Designing a small binder for a DNA repair methyltransferase

The surface this binder covers combines an extended stretch of backbone, the face of a neighbouring helix and nearby loops. It belongs to a methylated-DNA--[protein]-cysteine S-methyltransferase from Chitinibacteraceae. All structures and binding effects described here come from computation, with nothing measured.

Target sequence: MKMNLPFGAIEVIASENALVRLDFLSGQVVETAPANALLRETQQQLFAYAQNAKFQFDLPLRLDGTVHQLKVWHAIADIPVGATRRYLDIAQQIQSSPRAVGGACGRNPLPIVIPCHRIVAAHGLGGFNANRNGVDWMPIKRWLLAHEGIISKSEL

Starting binder, 69 residues: MPLFELRVKGDPTVYRAEADDAFLAVAAFMVKYPALFSEEDLKNLPKPTKQRFVDTTVEWNGVKARRIA

The two are predicted to dock like this:
């Protein structure tokens, strides 16, 4: 399923019963109809989040990753809208390093829903894995943080 | 409630548990069998989240949980 959001276009991929991947796309796309009820619900929830940053996702997820990646993504899942954590905070929580946490954030299969944009560096937004499939993540991260009231919209 | 198969590294026993997801299945297992884990491992249990991990396989502190139903 391909759809346009205020920051850019995305593609959402699902198995029969769970979301598997959300990919960022370059520019705007011709939208595709959701192929099933799960993707239709996902589209509705993504639009709801775009209208109101406080919308809480309730979607079935299937994560596939290393032991370390799953620990990072699980720890990130606890970060509420309007809050941030530092890479160091997550690293201390799971007995890892900030660099390794940053690497796992860049490999997040379901960004937005698993809120890796809410992880920041001590002195900025962080630049870990800023390129995703040829798409610059940093403008998207800035948009999400501004939408959630963490940074000013003038910083876009 | 989803059913999970759990396997412990180095143990041929196959365990089963019902839980909302594989992270919670691991957490429940570690609480039930605390002698299998260090004090540090027991302090680092997977916590509940608002996310639904319905079909995720998890390995945490030497315990692997996989959904079977």
């Amino acid at each position: 399923m391909k759809m346009n959001l205020p920051f850019g276009a995305i593609e959402v991929i699902a198995s029969e019963n769970a979301l598997v991947r959300l990919d960022f796309l370059s520019g705007q796309v011709v939208e595709t109809a959701p192929a099933n009820a799960l993707l239709r619900e996902t589209q509705q929830q993504l639009f709801a989040y775009a209208q109101n940053a406080k919308f809480q996702f309730d979607l079935p997820l299937r994560l596939d990753g290393t032991v370390h990646q799953l620990k990072v993504w699980h720890a990130i899942a606890d970060i509420p809208v309007g809050a941030t954590r530092r890479y160091l905070d997550i690293a201390q929580q799971i007995q890892s390093s900030p660099r390794a946490v940053g690497g796992a954030c860049g490999r997040n299969p379901l960004p937005i829903v698993i809120p890796c944009h809410r992880i920041v560096a001590a002195h900025g937004l962080g630049g870990f894995n800023a390129n995703r499939n040829g798409v610059d993540w940093m403008p998207i991260k800035r948009w999400l943080l501004a939408h959630e009231g963490i940074i000013s919209k003038s910083e876009l | 409630m989803p059913l999970f198969e759990l396997r412990v590294k180095g143990d041929p026993t196959v365990y089963r548990a019902e839980a909302d997801d594989a992270f919670l299945a691991v957490a429940a297992f570690m609480v039930k069998y605390p002698a299998l884990f260090s004090e540090e491992d027991l302090k680092n249990l997977p916590k509940p989240t608002k996310q639904r991990f319905v079909d995720t396989t998890v390995e945490w502190n030497g315990v692997k949980a996989r959904r079977i139903a």

Every edit is made in the binder. Each mutant is compared with the parent sequence, meaning the best design up to that point.

Will K47H let the binder engage the target more strongly?

Prediction: No, much less strongly. Binder K47 lies in a loop and hydrogen-bonds to target H74 through its backbone. With histidine there, the model finds no reliable way to dock the binder. Histidine has the same backbone atoms, so that bond alone does not explain the loss.

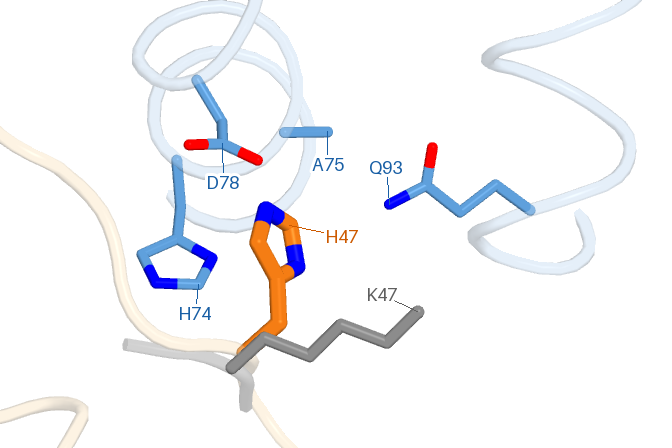
Binder edit K47H near target H74, A75, D78 and Q93, with the old side chain gray, the new one orange and target residues blue. These views use one predicted model apiece and draw its polar contacts as dashes; the text counts only contacts that most of the models share.

Good or bad for binding: F23Y?

Prediction: Bad, by a wide margin. F23, in the binder's first helix, rests against target H74, whereas the tyrosine mutant has no dependable bound position. Tyrosine adds only a hydroxyl, which suggests that this spot lacks either room or a partner for a polar group.

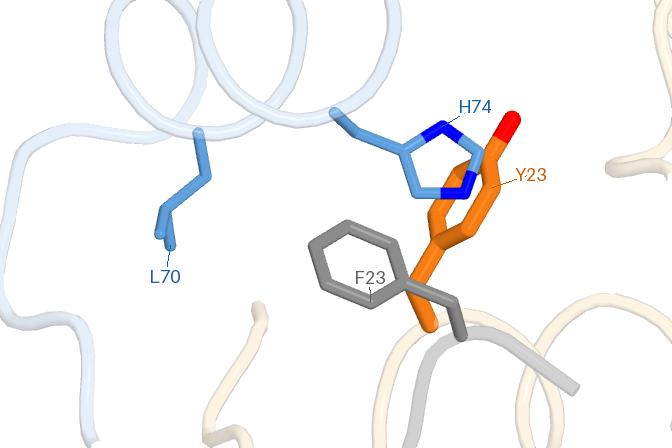
F23Y, overlaid on the parent complex, with target L70 and H74.

Can T56F be regarded as beneficial for engagement of the target?

Prediction: No, it is highly detrimental. T56, on the binder's third strand, touches target L63 and hydrogen-bonds to its backbone. Phenylalanine leaves the docking uncertain. It cannot make a side-chain hydrogen bond, and its rigid ring may be awkward to fit so near the target's main chain.

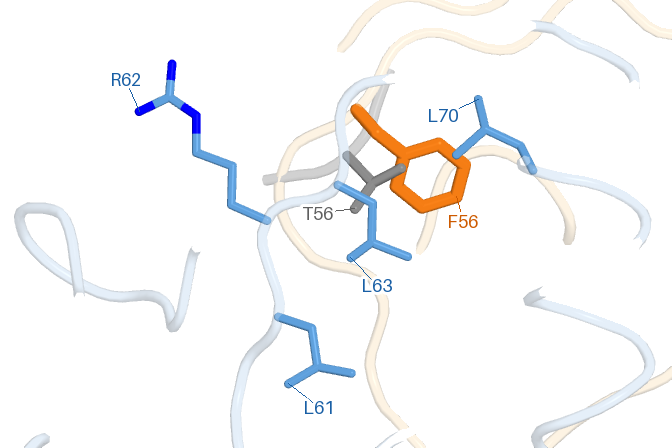
T56F beside target L61, R62, L63 and L70.

Is the R52G mutant worth pursuing for binding?

Prediction: No, it binds far worse. Binder loop residue R52 forms a salt bridge with target D58, hydrogen-bonds to that residue's backbone, lies along D58, L59 and P60, and pairs backbone to backbone with L61. No convincing complex emerges with glycine, probably because it removes both charge and contact surface while loosening the loop.

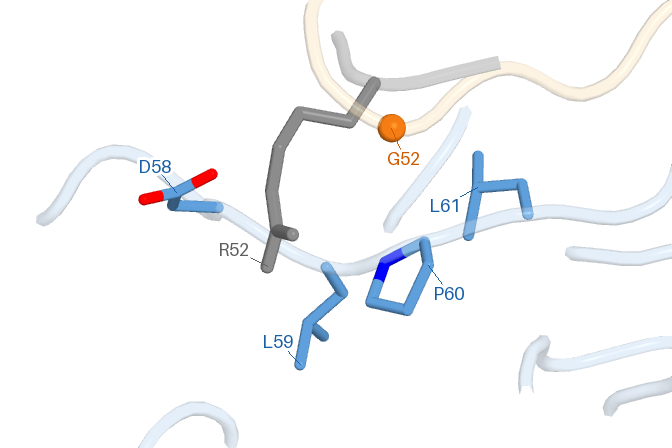
R52G with target D58, L59, P60 and L61.

Might the E59M mutant be expected to bind the target more poorly?

Prediction: Yes, much poorer binding is expected. Binder strand residue 59 touches target V67 as either glutamate or methionine. Elsewhere, binder D55 gains a backbone hydrogen bond with target L61 and binder T56 reaches target L70, while binder W60 loses touch with target H74. These mixed changes do not account for so large a drop.

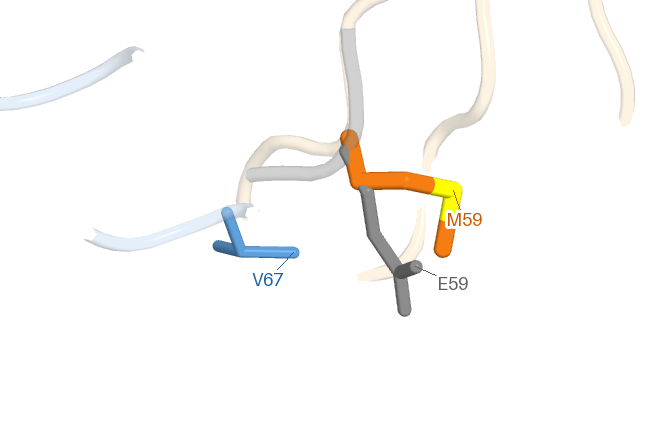
E59M next to target V67.

Will K47T, K50H and T56M together let the binder engage the target more strongly?

Prediction: Yes, more strongly, and this mutant becomes the parent sequence. Binder T47 keeps the backbone hydrogen bond to target H74. In the same loop, K50 only grazed target Q56, but H50 lies against Q56 and D78 and hydrogen-bonds to D78 through both side chain and backbone. Binder M56 gives up threonine's hydrogen bond and rests on target R62 and L63, and binder V54 now reaches target A18.

Histidine is a natural partner for aspartate, and flexible methionine may fit where phenylalanine does not. Because the edits arrive together, none can take the credit alone.

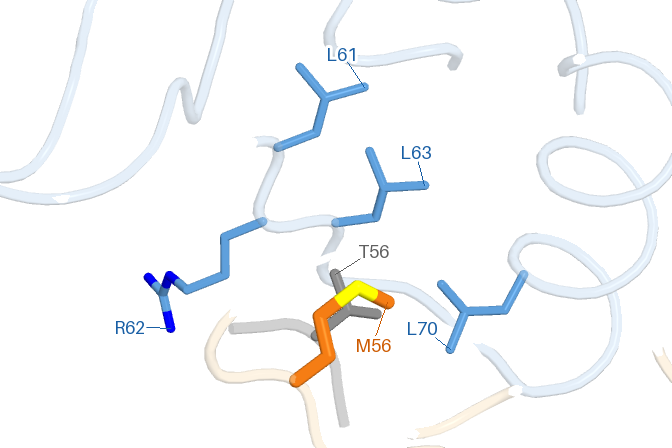
T56M with target L61, R62, L63 and L70.

Good or bad for binding: H50N?

Prediction: Very bad. The contacts of binder H50 with target Q56 and D78 give way to a complex that cannot be placed with confidence. Asparagine can also donate hydrogen bonds, so the histidine ring's reach or shape may matter here. This supports keeping H50, though it does not show that K50H alone produces the earlier gain.

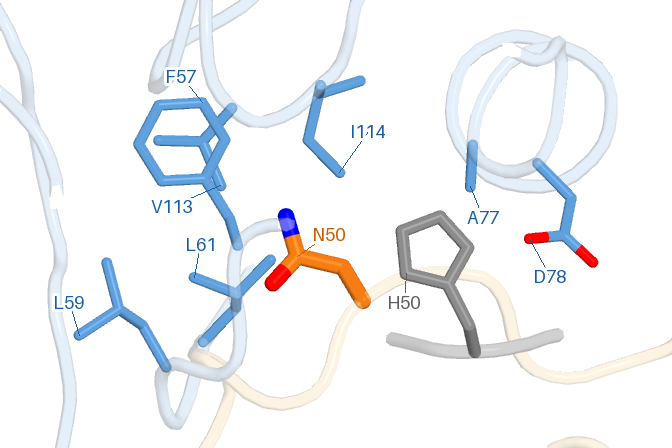
H50N, overlaid on the parent complex, near target L59, L61, A77, D78 and V113.

Can N61Q be regarded as beneficial for engagement of the target?

Prediction: No, it is strongly detrimental. Binder loop residue N61 hydrogen-bonds to target K71, and the glutamine mutant has no trustworthy docked arrangement. The amide is retained but sits one carbon farther out, which may spoil the bond or the shape of the loop.

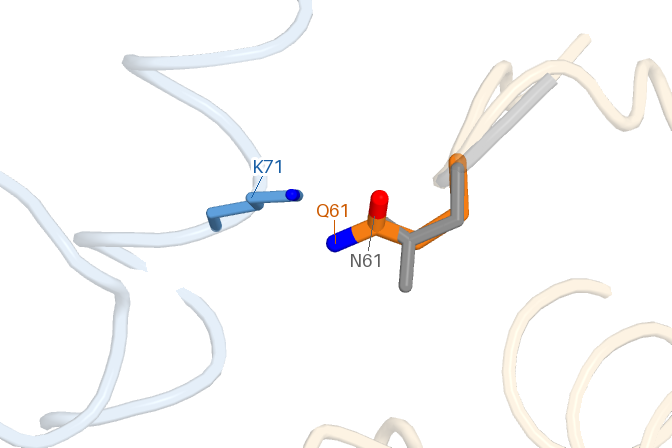
N61Q, overlaid on the parent complex, beside target K71.

Is the W60P mutant worth pursuing for binding?

Prediction: Yes, it binds far better, and it takes over as the parent sequence. Binder loop residue W60 leans on target K71 and H74, while proline makes no lasting contact with the target. Instead, binder D21 gains a hydrogen bond to H74, and binder F23 extends its packing to L70 and K71. Binder E40 lets go of target Q95, and binder T47 loses its backbone bond to H74.

A plausible reading is that the bulky tryptophan keeps the binder from settling against the target helix. Proline may also stiffen the loop. Either way, a large side chain that touches the target is not necessarily helping.

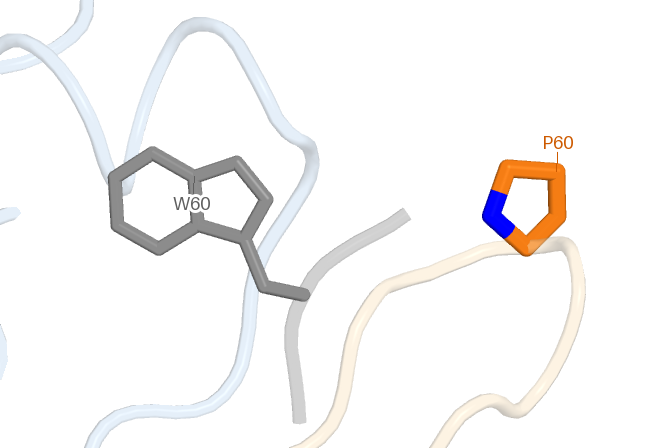
W60P, with the earlier binder overlaid on the new complex and no target residue near enough to draw.

Might a mutant carrying F23K, T47I and H50E be expected to bind the target more poorly?

Prediction: Yes, far poorer binding is expected. In the parent sequence, F23 covers target L70, K71 and H74, T47 only brushes H74, and H50 sits against D78 with a backbone hydrogen bond to it. The mutant yields no credible complex. Lysine brings positive charge near target K71 and glutamate brings negative charge near target D78, so either could repel, but their effects are not separated.

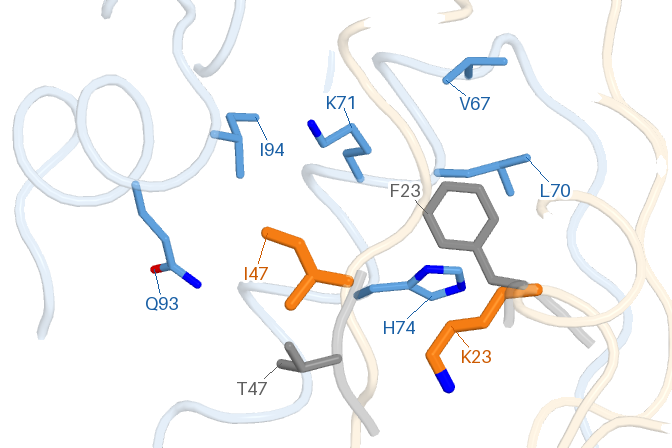
F23K and T47I with target V67, L70, K71, H74, Q93 and I94.

Will D21R, R52F and M56N together let the binder engage the target more strongly?

Prediction: No, far less strongly. Binder D21 hydrogen-bonds to target H74, R52 holds the salt bridge to target D58, and M56 now lies against target L63 and L70. After the edits, the binder's placement is unresolved. Reversing a charge, removing a salt bridge and setting a polar amide against leucines could each contribute.

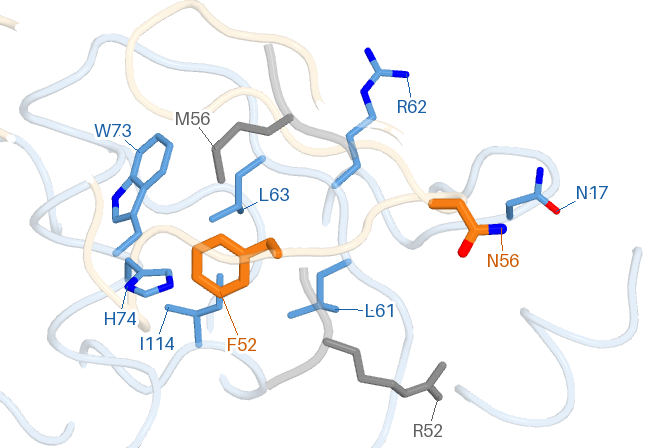
R52F and M56N, overlaid on the parent complex, near target L61, R62, L63, W73 and H74.

Good or bad for binding: N44A?

Prediction: Neither good nor bad, so the parent sequence stays. Binder loop residue N44 hydrogen-bonds to the backbone of target Q93 and touches I94 and Q95. Alanine drops the bond and keeps the packing. The bond apparently adds little, perhaps because water can satisfy the same groups.

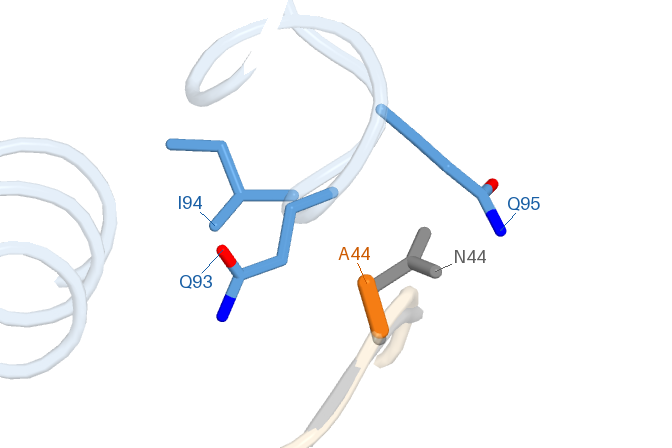
N44A beside target Q93, I94 and Q95.

Can E59V be regarded as beneficial for engagement of the target?

Prediction: No, it is essentially inconsequential and is not carried forward. Binder E59 now touches target G65 and pairs with its backbone. Valine, which suits a strand, preserves this and also touches target T66. The main chain seems to do the work here, although the earlier E59M result, in a different parent sequence, warns against assuming that any side chain will do.

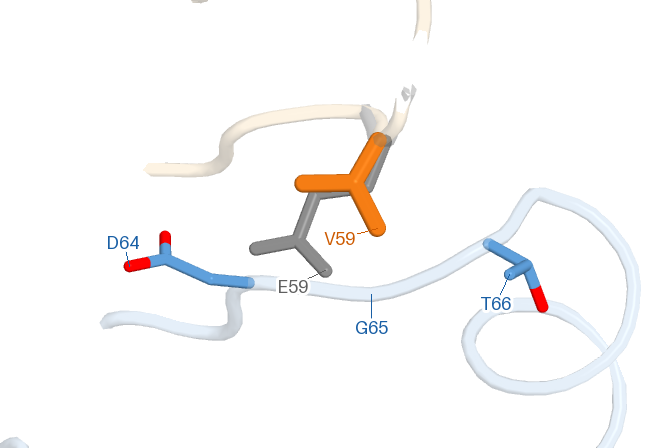
E59V with target D64, G65 and T66.

Is the mutant combining E40H, R52Y and F53H worth pursuing for binding?

Prediction: No, it binds much worse. Among these binder loop residues, E40 makes a backbone hydrogen bond to target K71, R52 pairs with target D58, and F53 nestles against target L61, L63, H74 and A77. The mutant cannot be docked reliably. Losing the salt bridge and putting a polar ring on a largely hydrophobic patch are both likely costs, though neither is isolated.

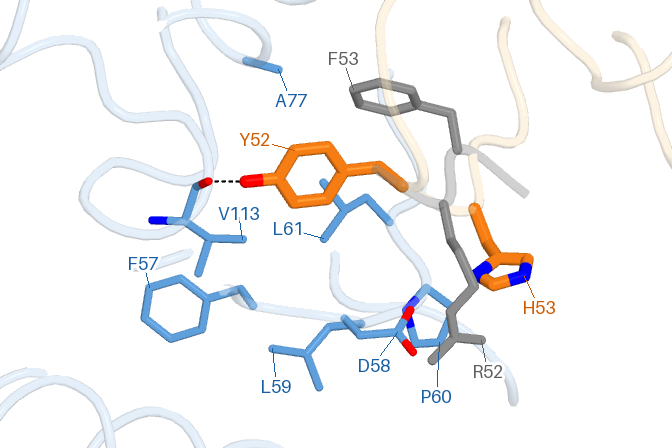
R52Y and F53H near target D58, L59, P60, L61 and A77.

Might the combination of F23N, K43R and F53W be expected to bind the target more poorly?

Prediction: Yes, binding should be much poorer. Binder F23 and F53 both press on target H74 and nearby leucines, while binder loop residue K43 hydrogen-bonds to target K71 through its backbone. No well-defined complex remains. Asparagine may cover too little surface and tryptophan may need too much room. K43R is chemically milder but cannot be cleared.

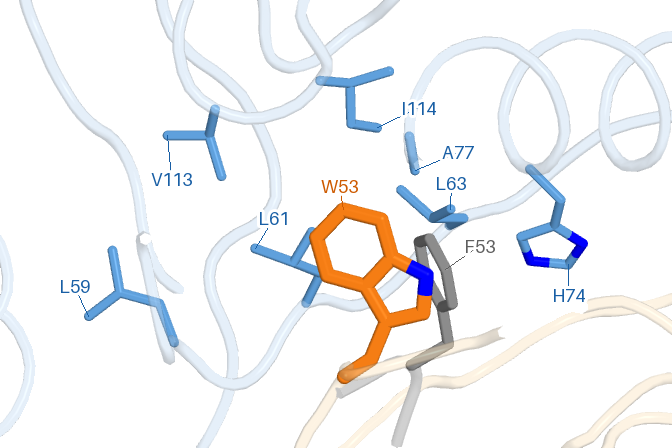
F53W among target L59, L61, L63, H74, A77, V113 and I114.

Will N44L, T47K and V54T together let the binder engage the target more strongly?

Prediction: No, less strongly. Binder L44 keeps the packing on target I94 and Q95 but loses the bond to Q93, and binder K47, like threonine, hardly reaches target H74. Binder T54 retains valine's contacts with target P60 and L61 and adds a hydrogen bond to the L61 backbone. Elsewhere, binder M30 parts from target V67. Since N44A sheds the Q93 bond at no apparent cost, that loss is an unlikely explanation, and the cause remains unclear.

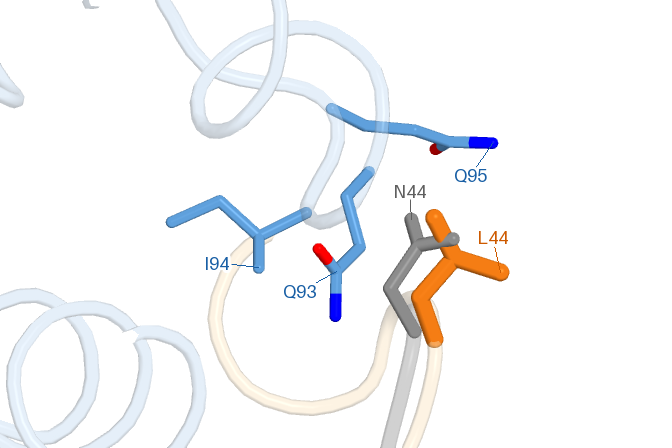
N44L beside target Q93, I94 and Q95.

The best design overall carries K47T, K50H, T56M and W60P. It is predicted to bind far better than the starting binder, and its interface is modelled with confidence.

Final sequence: MPLFELRVKGDPTVYRAEADDAFLAVAAFMVKYPALFSEEDLKNLPTPTHQRFVDMTVEPNGVKARRIA

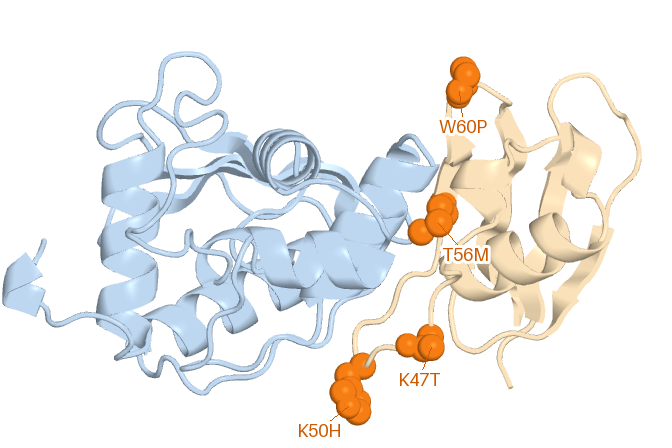
The whole final complex, with the target pale blue, the binder pale orange and side chains that differ from the start as orange spheres.

What does this target want from a binder?

The predictions favor a binder that pairs its backbone with target L61, L63 and G65, here through positions 52, 54, 55, 57 and 59. Beside that pairing they favor nonpolar side chains: phenylalanine at binder 23 against target L70, K71 and H74, phenylalanine at 53 against L61, L63, H74 and A77, and flexible methionine at 56 against L63 and L70. The favored polar contacts are binder R52 with target D58, H50 with D78, and D21 with H74. The evidence for D21, F53 and M56 rests largely on contacts and combined edits.

At binder 60, the predictions prefer proline to bulky tryptophan, while alanine at 44 and valine at 59 are tolerated without gain. They argue against removing R52, placing a hydroxyl on F23, or introducing histidine at 47, asparagine at 50, phenylalanine at 56, methionine at 59 or glutamine at 61, at least in the parent sequences tested. Like charges facing target K71 or D78 also look risky.